# Editing a nanobody against a DUF1064 domain-containing protein

The starting design was a 114-residue nanobody modelled against a DUF1064 domain-containing protein. Residues are numbered sequentially along each chain, without an antibody numbering scheme.

Target sequence: MRSKFRNKKVELDGHKFDSQAEAKHYWFTLKPQVEAGEITQLELQPRIRCEINGYKICDYLADFRYIDKNTDGRNGAKGCTVIEDVKGYKTDVYRLKKKLVEALYLGSKIVEISPTQYRLMTLPEK

Starting design: QVQLVESGGGLVQVGGSLRLSCVVSGSSFDTSLIGWYRQAPGKRREMVADILPTGYTRYAGSVKGRFTISRDNAKKTSYLQMNNVKPEDTGVYYCRLLNSRSYWGQGTQVTVSS

Structure prediction before any mutation:
């Protein structure tokens, strides 16, 4: 799911992230958007259950989930649930799970975030 | 100490243009997110635009196509070019520097009149 080259774990605001890129996205993008009221109900590392007819198929483990309040907003769909993953590489299993989540949760959108936009930035030290 | 000084605010007619500047001192400009926010009386401060060190720009939907954010790392300065301004663009505009900490300027007033 996540790139091996980005697996260094980071702790910020009492949360452990799986990579620096994931933590940078939180720090430089999502946290400011929460503060500005542009997104709400930010969840870190949510587990999204995929069921068909009462039978569990899989869990989709995302990096983030939130509600985007922008009507013409960045970060995806207007006033609906956005699911984000910070991705270097995509596996066939990931692609299948993404299709399943999007089919099961109409109005939700999985947005893939490139880690390269944060490469020049540094996180706060503890 | 870190200081952010906004300038270029003032009175502008509907449909006109205005350019805001934010000069940063005392911090690492080159590796920081620079953003512009605005606040109208009685309203919450809202994001207008920001720009990452890599050159990625992001805009609020209400200003996309009309405003352009830029940065000059040599001068440690960010610019917000405001074109085709509307009455709803009236407010105090704040510059934000975000790295390991968040820093704000004191703001510059923009007033759009008909």
């Amino acid at each position: 799911m996540r790139s091996k080259f980005r697996n260094k774990k980071v702790e910020l605001d009492g949360h452990k992230f799986d990579s620096q890129a994931e933590a940078k996205h939180y720090w430089f993008t999502l946290k400011p958007q929460v503060e500005a009221g542009e997104i709400t109900q930010l969840e870190l590392q949510p587990r999204i259950r995929c069921e068909i007819n009462g039978y569990k198929i899989c869990d989709y483990l995302a990096d983030f989930r939130y509600i985007d309040k922008n009507t013409d907003g960045r970060n995806g769909a207007k006033g609906c649930t956005v699911i984000e993953d910070v991705k270097g590489y995509k596996t066939d299993v990931y692609r299948l799970k993404k299709k399943l989540v999007e089919a099961l949760y109409l109005g939700s959108k999985i947005v893939e975030i490139s880690p390269t936009q944060y490469r020049l930035m540094t996180l706060p030290e503890k | 100490q870190v200081q952010l000084v906004e300038s270029g605010g003032g009175l502008v007619q509907v449909g006109g243009s205005l350019r805001l500047s934010c000069v940063v001192s005392g911090s690492s400009f080159d590796t920081s997110l620079i953003g512009w926010y605005r606040q109208a009386p009685g309203k919450r401060r809202e994001m207008v635009a920001d720009i990452l060190p890599t050159g990625y720009t992001r805009y609020a939907g209400s200003v996309k196509g009309r405003f352009t954010i830029s940065r000059d790392n040599a001068k440690k300065t960010s610019y917000l070019q405001m074109n085709n301004v509307k009455p709803e663009d009236t407010g105090v505009y704040y510059c934000r520097l975000l790295n390991s900490r968040s820093y704000w300027g004191q703001g510059t007033q923009v007033t759009v009149s008909s």

The nanobody sat across two stretches of the target. Its CDR2 residues Leu52, Pro53, Thr54 and Tyr56, with Thr31 of CDR1, covered target Gln117 to Met121, where a helix runs into a loop. On the helical stretch from Trp27 to Glu35, binder Arg58 hydrogen-bonded to Thr29, Arg96 formed a salt bridge with Glu35, Leu98 lay against Phe28, and the Asn99 backbone bonded to Trp27. Binder Ser100 rested on target Pro124.

All structures and outcomes here were computed from models of the interface, and none was measured.

## Trial 1: Y56F + L98D

Y56F + L98D was expected to reduce affinity sharply. Binder Tyr56 had rested on target Gln117 and Leu98 on Phe28, but the variant could not be placed reliably. A carboxylate against an aromatic ring is a plausible liability, though the lost tyrosine hydroxyl was not tested separately.

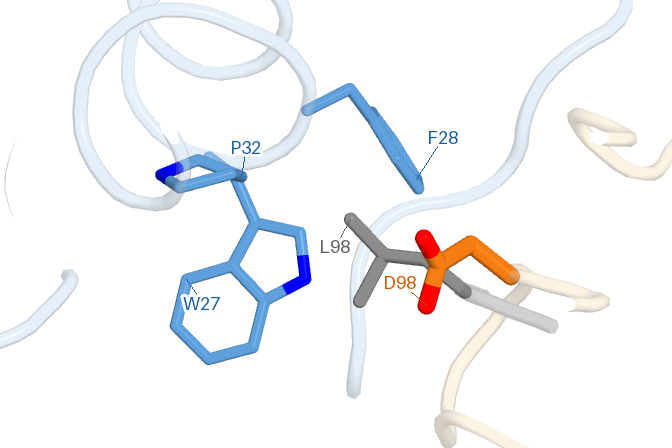
L98D beside target Trp27, Phe28 and Pro32, with the old side chain gray, the new one orange and target residues blue. Throughout, dashed lines are the polar contacts of just the one model drawn; the text follows the consensus of the predictions, so the two can differ.

## Trial 2: T31M + T54M

Predicted affinity was lower with T31M + T54M. Both methionines touched target Leu120, as the threonines had. Position 54, however, gave up its hydrogen bond to the target's Gln117 backbone and its packing on Gln117 and Arg119, apparently without compensation.

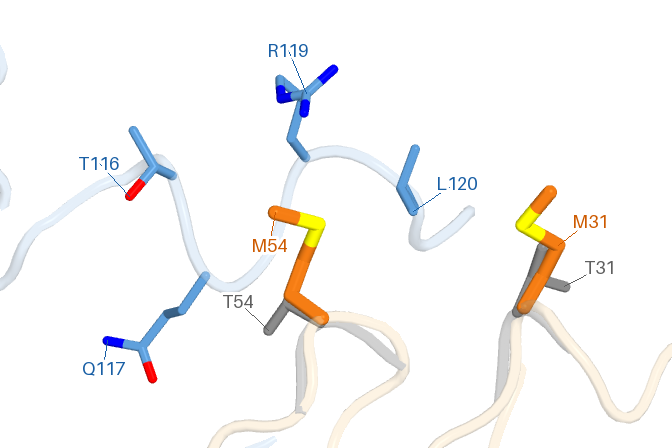
T54M and T31M near target Gln117, Arg119 and Leu120.

## Trial 3: T54N + R96V + S100W

T54N + R96V + S100W was predicted to destabilize the complex severely. No dependable pose emerged. Valine could not keep the salt bridge to target Glu35, and tryptophan added bulk where serine had met Pro124, but neither can be singled out from T54N.

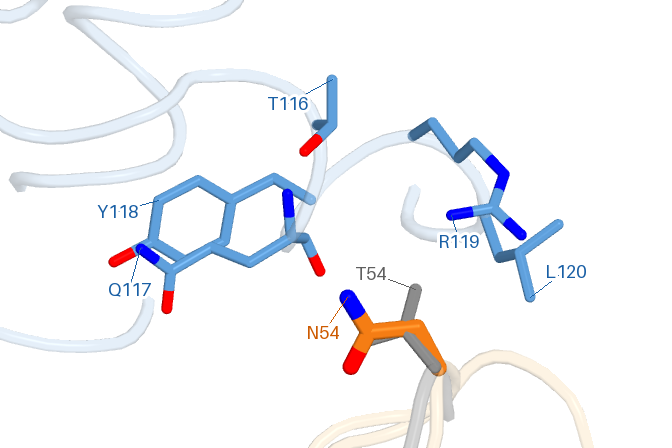
T54N laid onto the earlier design's pose, near target Gln117, Arg119 and Leu120.

## Trial 4: R58L + S100V

With R58L + S100V, predicted affinity was far lower. The binder's position was again uncertain. Leucine removed a positive charge near target Arg74, but could not hydrogen-bond to Thr29, and valine made the Pro124 contact site more hydrophobic.

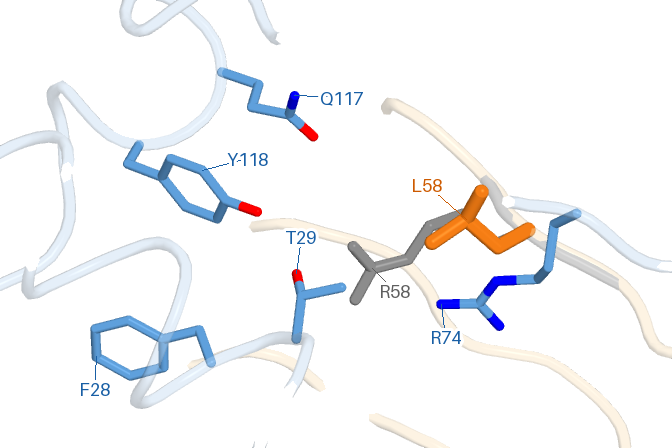
R58L laid onto the earlier design's pose, near target Phe28, Thr29 and Arg74.

## Trial 5: P53V + T54L

P53V + T54L was expected to enhance affinity, and it became the running best. Val53 kept proline's contacts with target Leu120 and Met121. Leu54 lost the bond to Gln117 and packed only on Leu120, a natural hydrophobic partner. Binder Thr31 also gained a backbone-to-backbone hydrogen bond with target Thr122, and binder Leu33 reached Phe28, so the benefit may have been partly indirect.

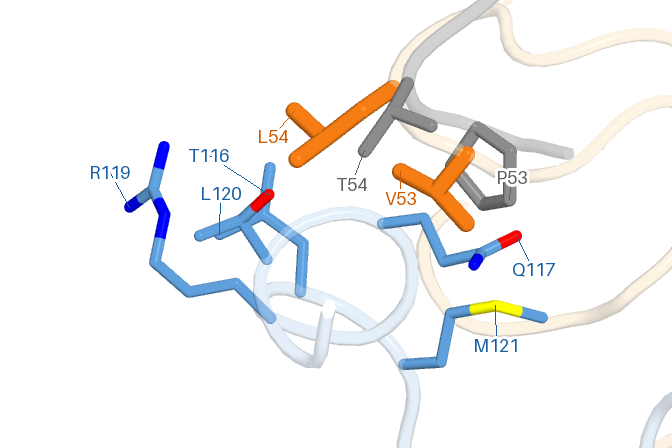
T54L and P53V near target Gln117, Leu120 and Met121.

## Trial 6: L52V + Y56S + S100D

A large drop in predicted affinity followed L52V + Y56S + S100D. The model found no trustworthy placement. Two edits shrank side chains that had covered target Gln117, Tyr118 and Met121, while the third introduced a charge where serine had met Pro124.

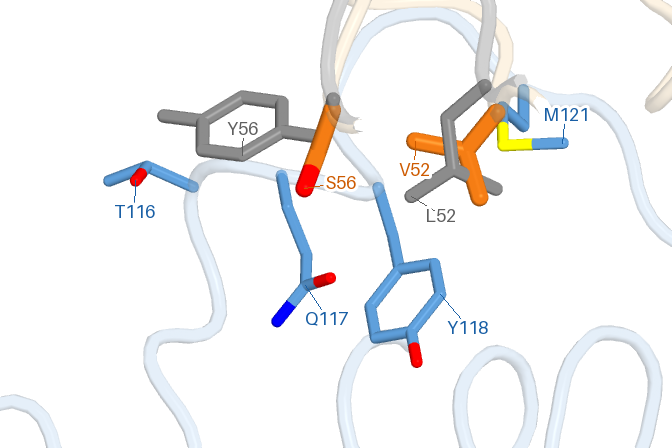
L52V and Y56S laid onto the earlier design's pose, near target Gln117, Tyr118 and Met121.

## Trial 7: Y56I + S100G

Y56I + S100G was predicted to destabilize the complex. Ile56 still met target Gln117, but Gly100 only grazed Trp27 and Pro124. Binder Arg58 gained packing on Thr29, evidently too little to offset losing the tyrosine ring and serine side chain.

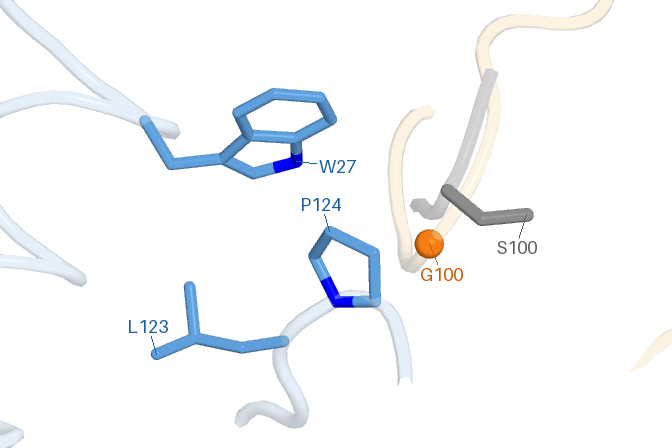
S100G near target Trp27, Leu123 and Pro124.

## Trial 8: L54T + R101G

Predicted affinity was much lower for L54T + R101G. Thr54 touched target Leu120 without recovering its original hydrogen bond, and binder position 101 made no persistent contact as either residue. The backbone bond from binder Thr31 to target Thr122 disappeared, while binder Arg44 reached Gly37. Threonine's smaller nonpolar surface may have contributed.

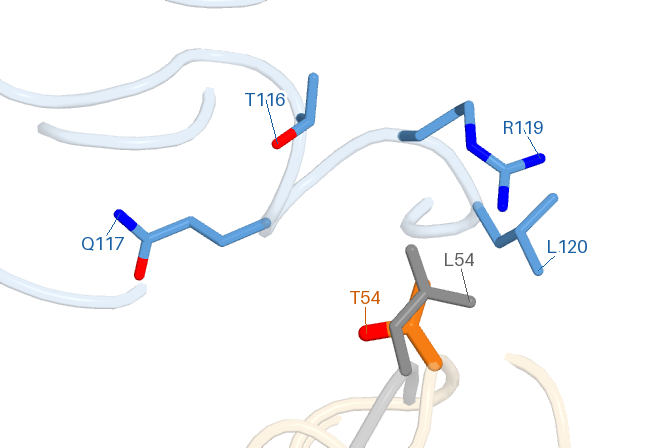
L54T near target Gln117, Arg119 and Leu120.

## Trial 9: L52F + Y56I + S100G

L52F + Y56I + S100G was expected to reduce affinity greatly. Unlike the pair in trial 7, this variant had no reliable pose. Enlarging the residue facing target Gln117, Tyr118 and Met121 was thus unfavorable in this combination, for reasons the contacts could not show.

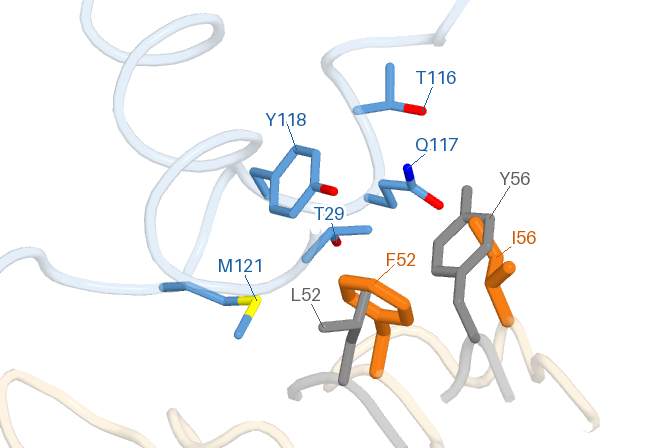
L52F and Y56I near target Gln117, Tyr118 and Met121.

## Trial 10: L52F + V53P + R101G

Predicted affinity was higher with L52F + V53P + R101G, the new running best, which retained Leu54. Phe52 met the same target residues as leucine, Gln117, Tyr118 and Met121, perhaps covering them more fully with Tyr56 still alongside. The restored Pro53 lay on Leu120 and Met121, and Gly101 had no lasting contact. Binder Thr31 exchanged its Thr122 bond for packing on Leu120, and Arg58 gained packing on Thr29. No edit could be credited alone.

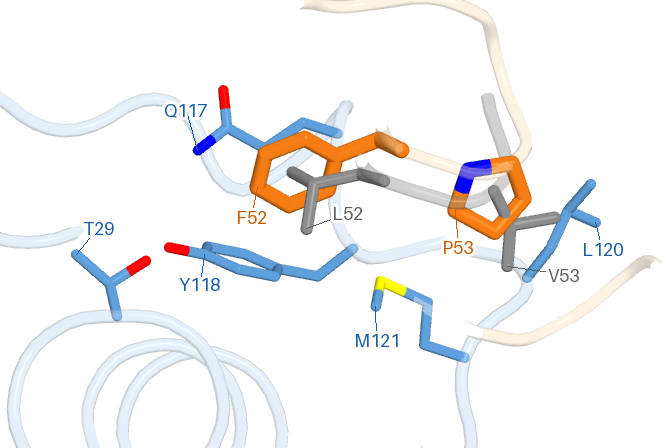
L52F and V53P near target Gln117, Tyr118, Leu120 and Met121.

## Trial 11: L54M + L98F

L54M + L98F was predicted to destabilize the complex strongly. Met54 kept the contacts that leucine now made with target Arg119 and Leu120. Phe98 spread from target Phe28 onto Trp27 and Pro32, but binder Leu33 left Phe28, and Arg58 lost its bond to the Phe28 backbone and its packing on Thr29. The larger ring may have displaced these neighbors.

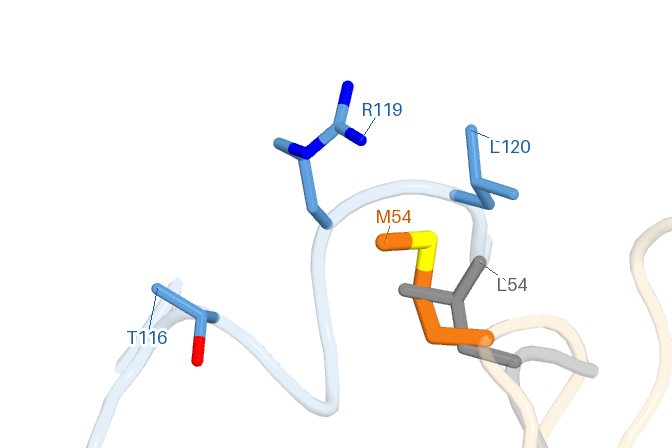
L54M near target Thr116, Arg119 and Leu120.

## Trial 12: L54T + S100G

For L54T + S100G, predicted affinity was far lower. Thr54 kept target Leu120 but no longer reached Arg119, and Gly100 merely brushed Trp27, Thr122 and Pro124. Shortening both side chains probably thinned the packing along this loop.

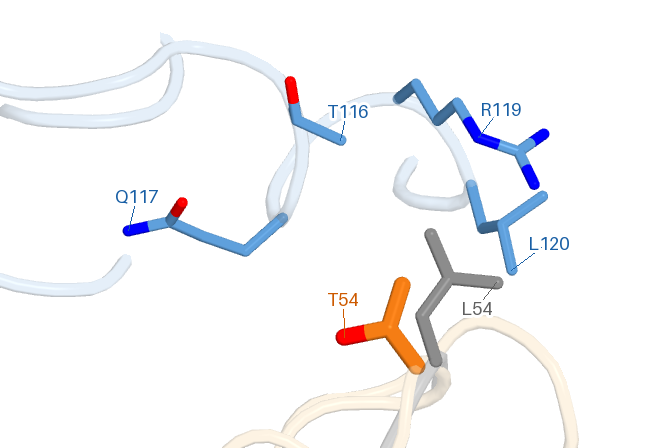
L54T beside target Thr116, Gln117, Arg119 and Leu120.

## Trial 13: F52L + Y56D + N99S

F52L + Y56D + N99S was expected to reduce affinity substantially. Leu52 kept the same partners, and Ser99 preserved the backbone bond to target Trp27. Whereas Tyr56 had covered target Thr116 and Gln117, aspartate hardly reached Gln117. Although binder Leu54 gained contact there, removing both aromatic rings seems the likeliest cost.

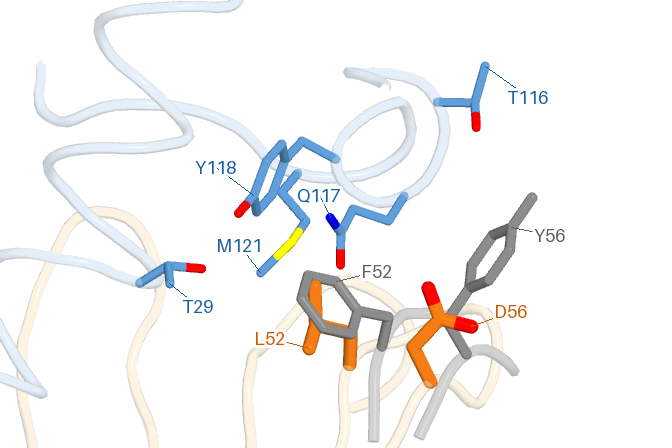
F52L and Y56D near target Thr116, Gln117, Tyr118 and Met121.

## Trial 14: Y56I + S100G

On this running best, Y56I + S100G gave much lower predicted affinity. Ile56 held target Gln117 but lost Thr116, and Gly100 only skimmed Thr122, Leu123 and Pro124. The penalty exceeded that in trial 7, possibly because tyrosine now had more contact to lose.

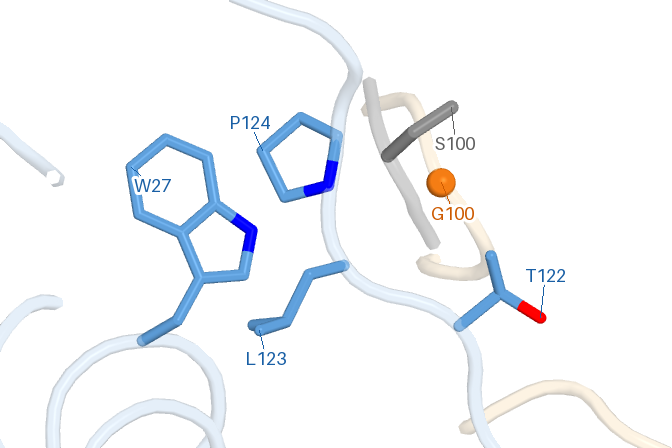
S100G near target Trp27, Thr122, Leu123 and Pro124.

## Trial 15: F52Q + S100I

Marked destabilization was predicted for F52Q + S100I. Gln52 kept phenylalanine's partners and added a hydrogen bond to target Gln117, which binder Leu54 also reached, while Ile100 stayed on Pro124. However, binder Arg58 lost its bonds to Phe28 and Thr29 and leaned on target Gln33. The new polar contact apparently could not repay those losses.

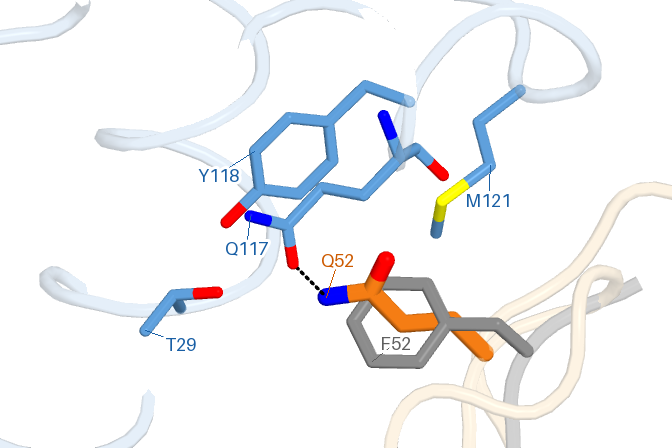
F52Q near target Gln117, Tyr118 and Met121.

## Trial 16: Y56R + R96K

Y56R + R96K left predicted affinity essentially unchanged, and the running best was retained. Arg56 made only glancing contact with target Gln117, in place of tyrosine's packing on Thr116 and Gln117. Lys96 lost the Glu35 salt bridge and scarcely touched Pro32, and binder Leu33 left Phe28. The contacts do not explain this tolerance.

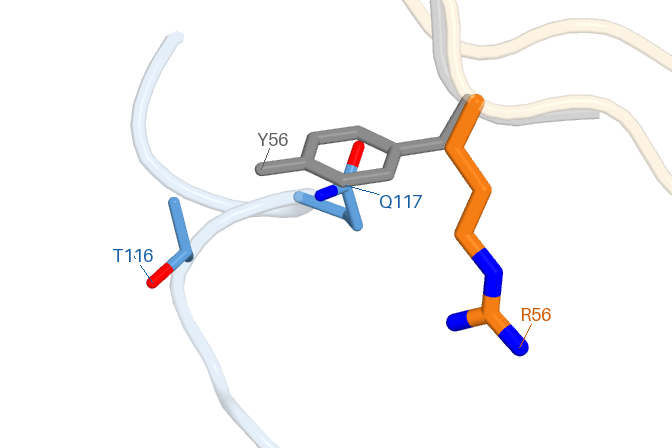
Y56R near target Thr116 and Gln117.

## Trial 17: L54T + Y56I + S100G

Predicted affinity fell steeply with L54T + Y56I + S100G. Thr54 lost target Arg119, Ile56 lost Thr116, and Gly100 had little hold on Pro124. Binder Thr31 also left Leu120, and Arg58 lost its bond to Phe28. A new backbone bond from binder Met47 to target Glu38 seemingly could not offset such widespread loosening.

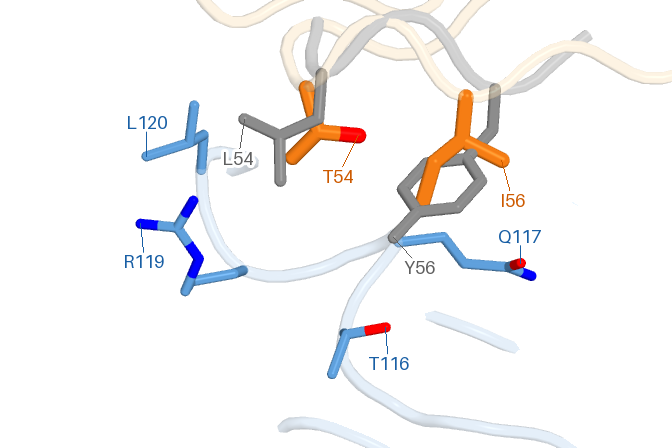
L54T and Y56I near target Thr116, Gln117, Arg119 and Leu120.

## Trial 18: R58I + L98A

R58I + L98A was expected to reduce affinity drastically. Ile58 could not make arginine's bonds to target Phe28 and Thr29, although Ala98 still touched Phe28. The binder shifted, breaking its Arg96 salt bridge and Asn99 backbone bond. Its Leu33 moved from Phe28 to Met121, Ser100 formed a backbone bond with Thr122, and Glu46 approached the like-charged target Glu38. The original pair may have helped anchor the pose.

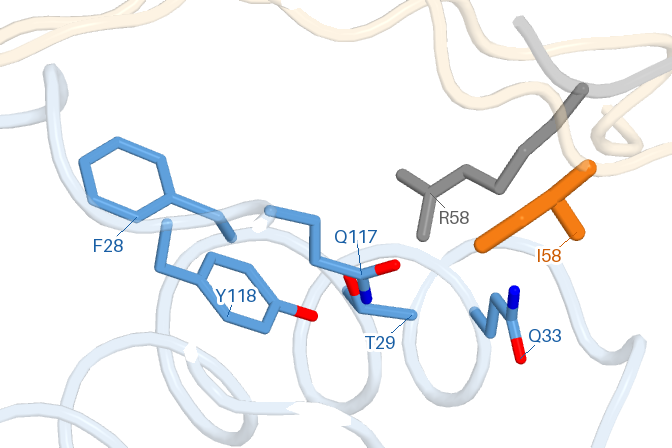
R58I near target Phe28, Thr29 and Gln33.

## Trial 19: F52L + L54T

Reverting both residues with F52L + L54T gave far lower predicted affinity. Leu52 retained target Gln117, Tyr118 and Met121, but Thr54 lost Arg119. Binder Leu33 gained Met121, and binder Glu46 neared target Glu38, a potential repulsion. The result supported the larger Phe52 and Leu54 as a pair.

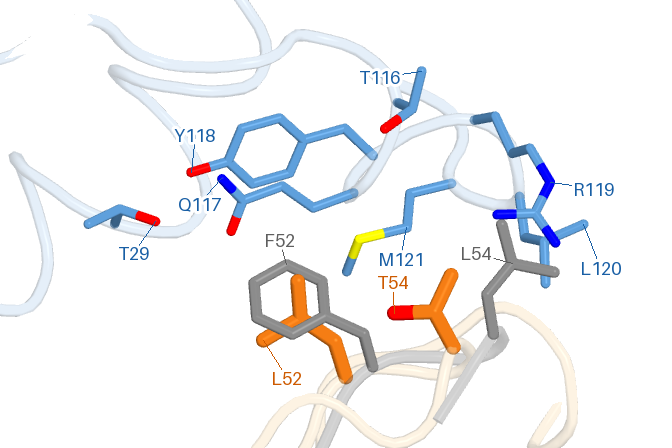
F52L and L54T near target Gln117, Tyr118, Arg119, Leu120 and Met121.

## What the target wants from a binder

The overall best was the design from trial 10, which differed from the start by L52F + T54L + R101G. Its predicted affinity was much higher, although the modelled interface was only moderately confident.

Final design: QVQLVESGGGLVQVGGSLRLSCVVSGSSFDTSLIGWYRQAPGKRREMVADIFPLGYTRYAGSVKGRFTISRDNAKKTSYLQMNNVKPEDTGVYYCRLLNSGSYWGQGTQVTVSS

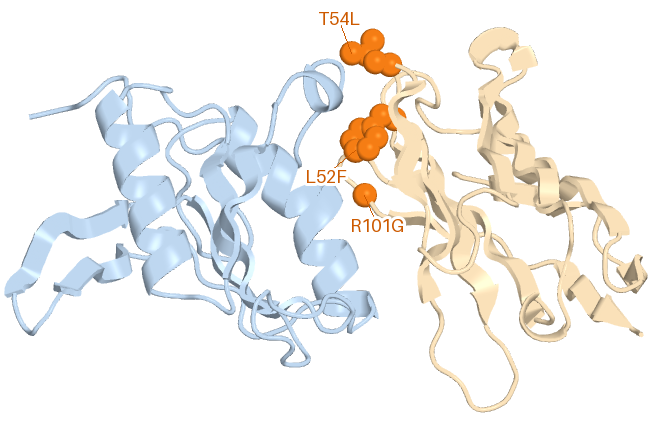
The final complex, with the target pale blue, the binder pale orange and side chains that differ from the start shown as orange spheres.

The predictions favored a largely hydrophobic CDR2 over target Thr116 to Met121: Phe52 against Gln117, Tyr118 and Met121, proline or valine at 53, and Leu54 against Arg119 and Leu120, supported by binder Thr31. Tyrosine suited position 56, with arginine tolerated in one combination.

On the other stretch, they favored binder Arg58 hydrogen-bonding to target Phe28 and Thr29, Leu33 and Leu98 against Phe28, and a backbone bond from position 99 to Trp27. The salt bridge from binder Arg96 to Glu35 appeared dispensable in one trial. Serine remained the preferred residue at 100, against target Pro124.

The predictions argued against returning Leu54 to threonine, shrinking Phe52 or Tyr56, placing an aliphatic residue at 58, and replacing Leu98 or Ser100 with the residues tried. Because every trial combined edits, these preferences are inferences from combinations.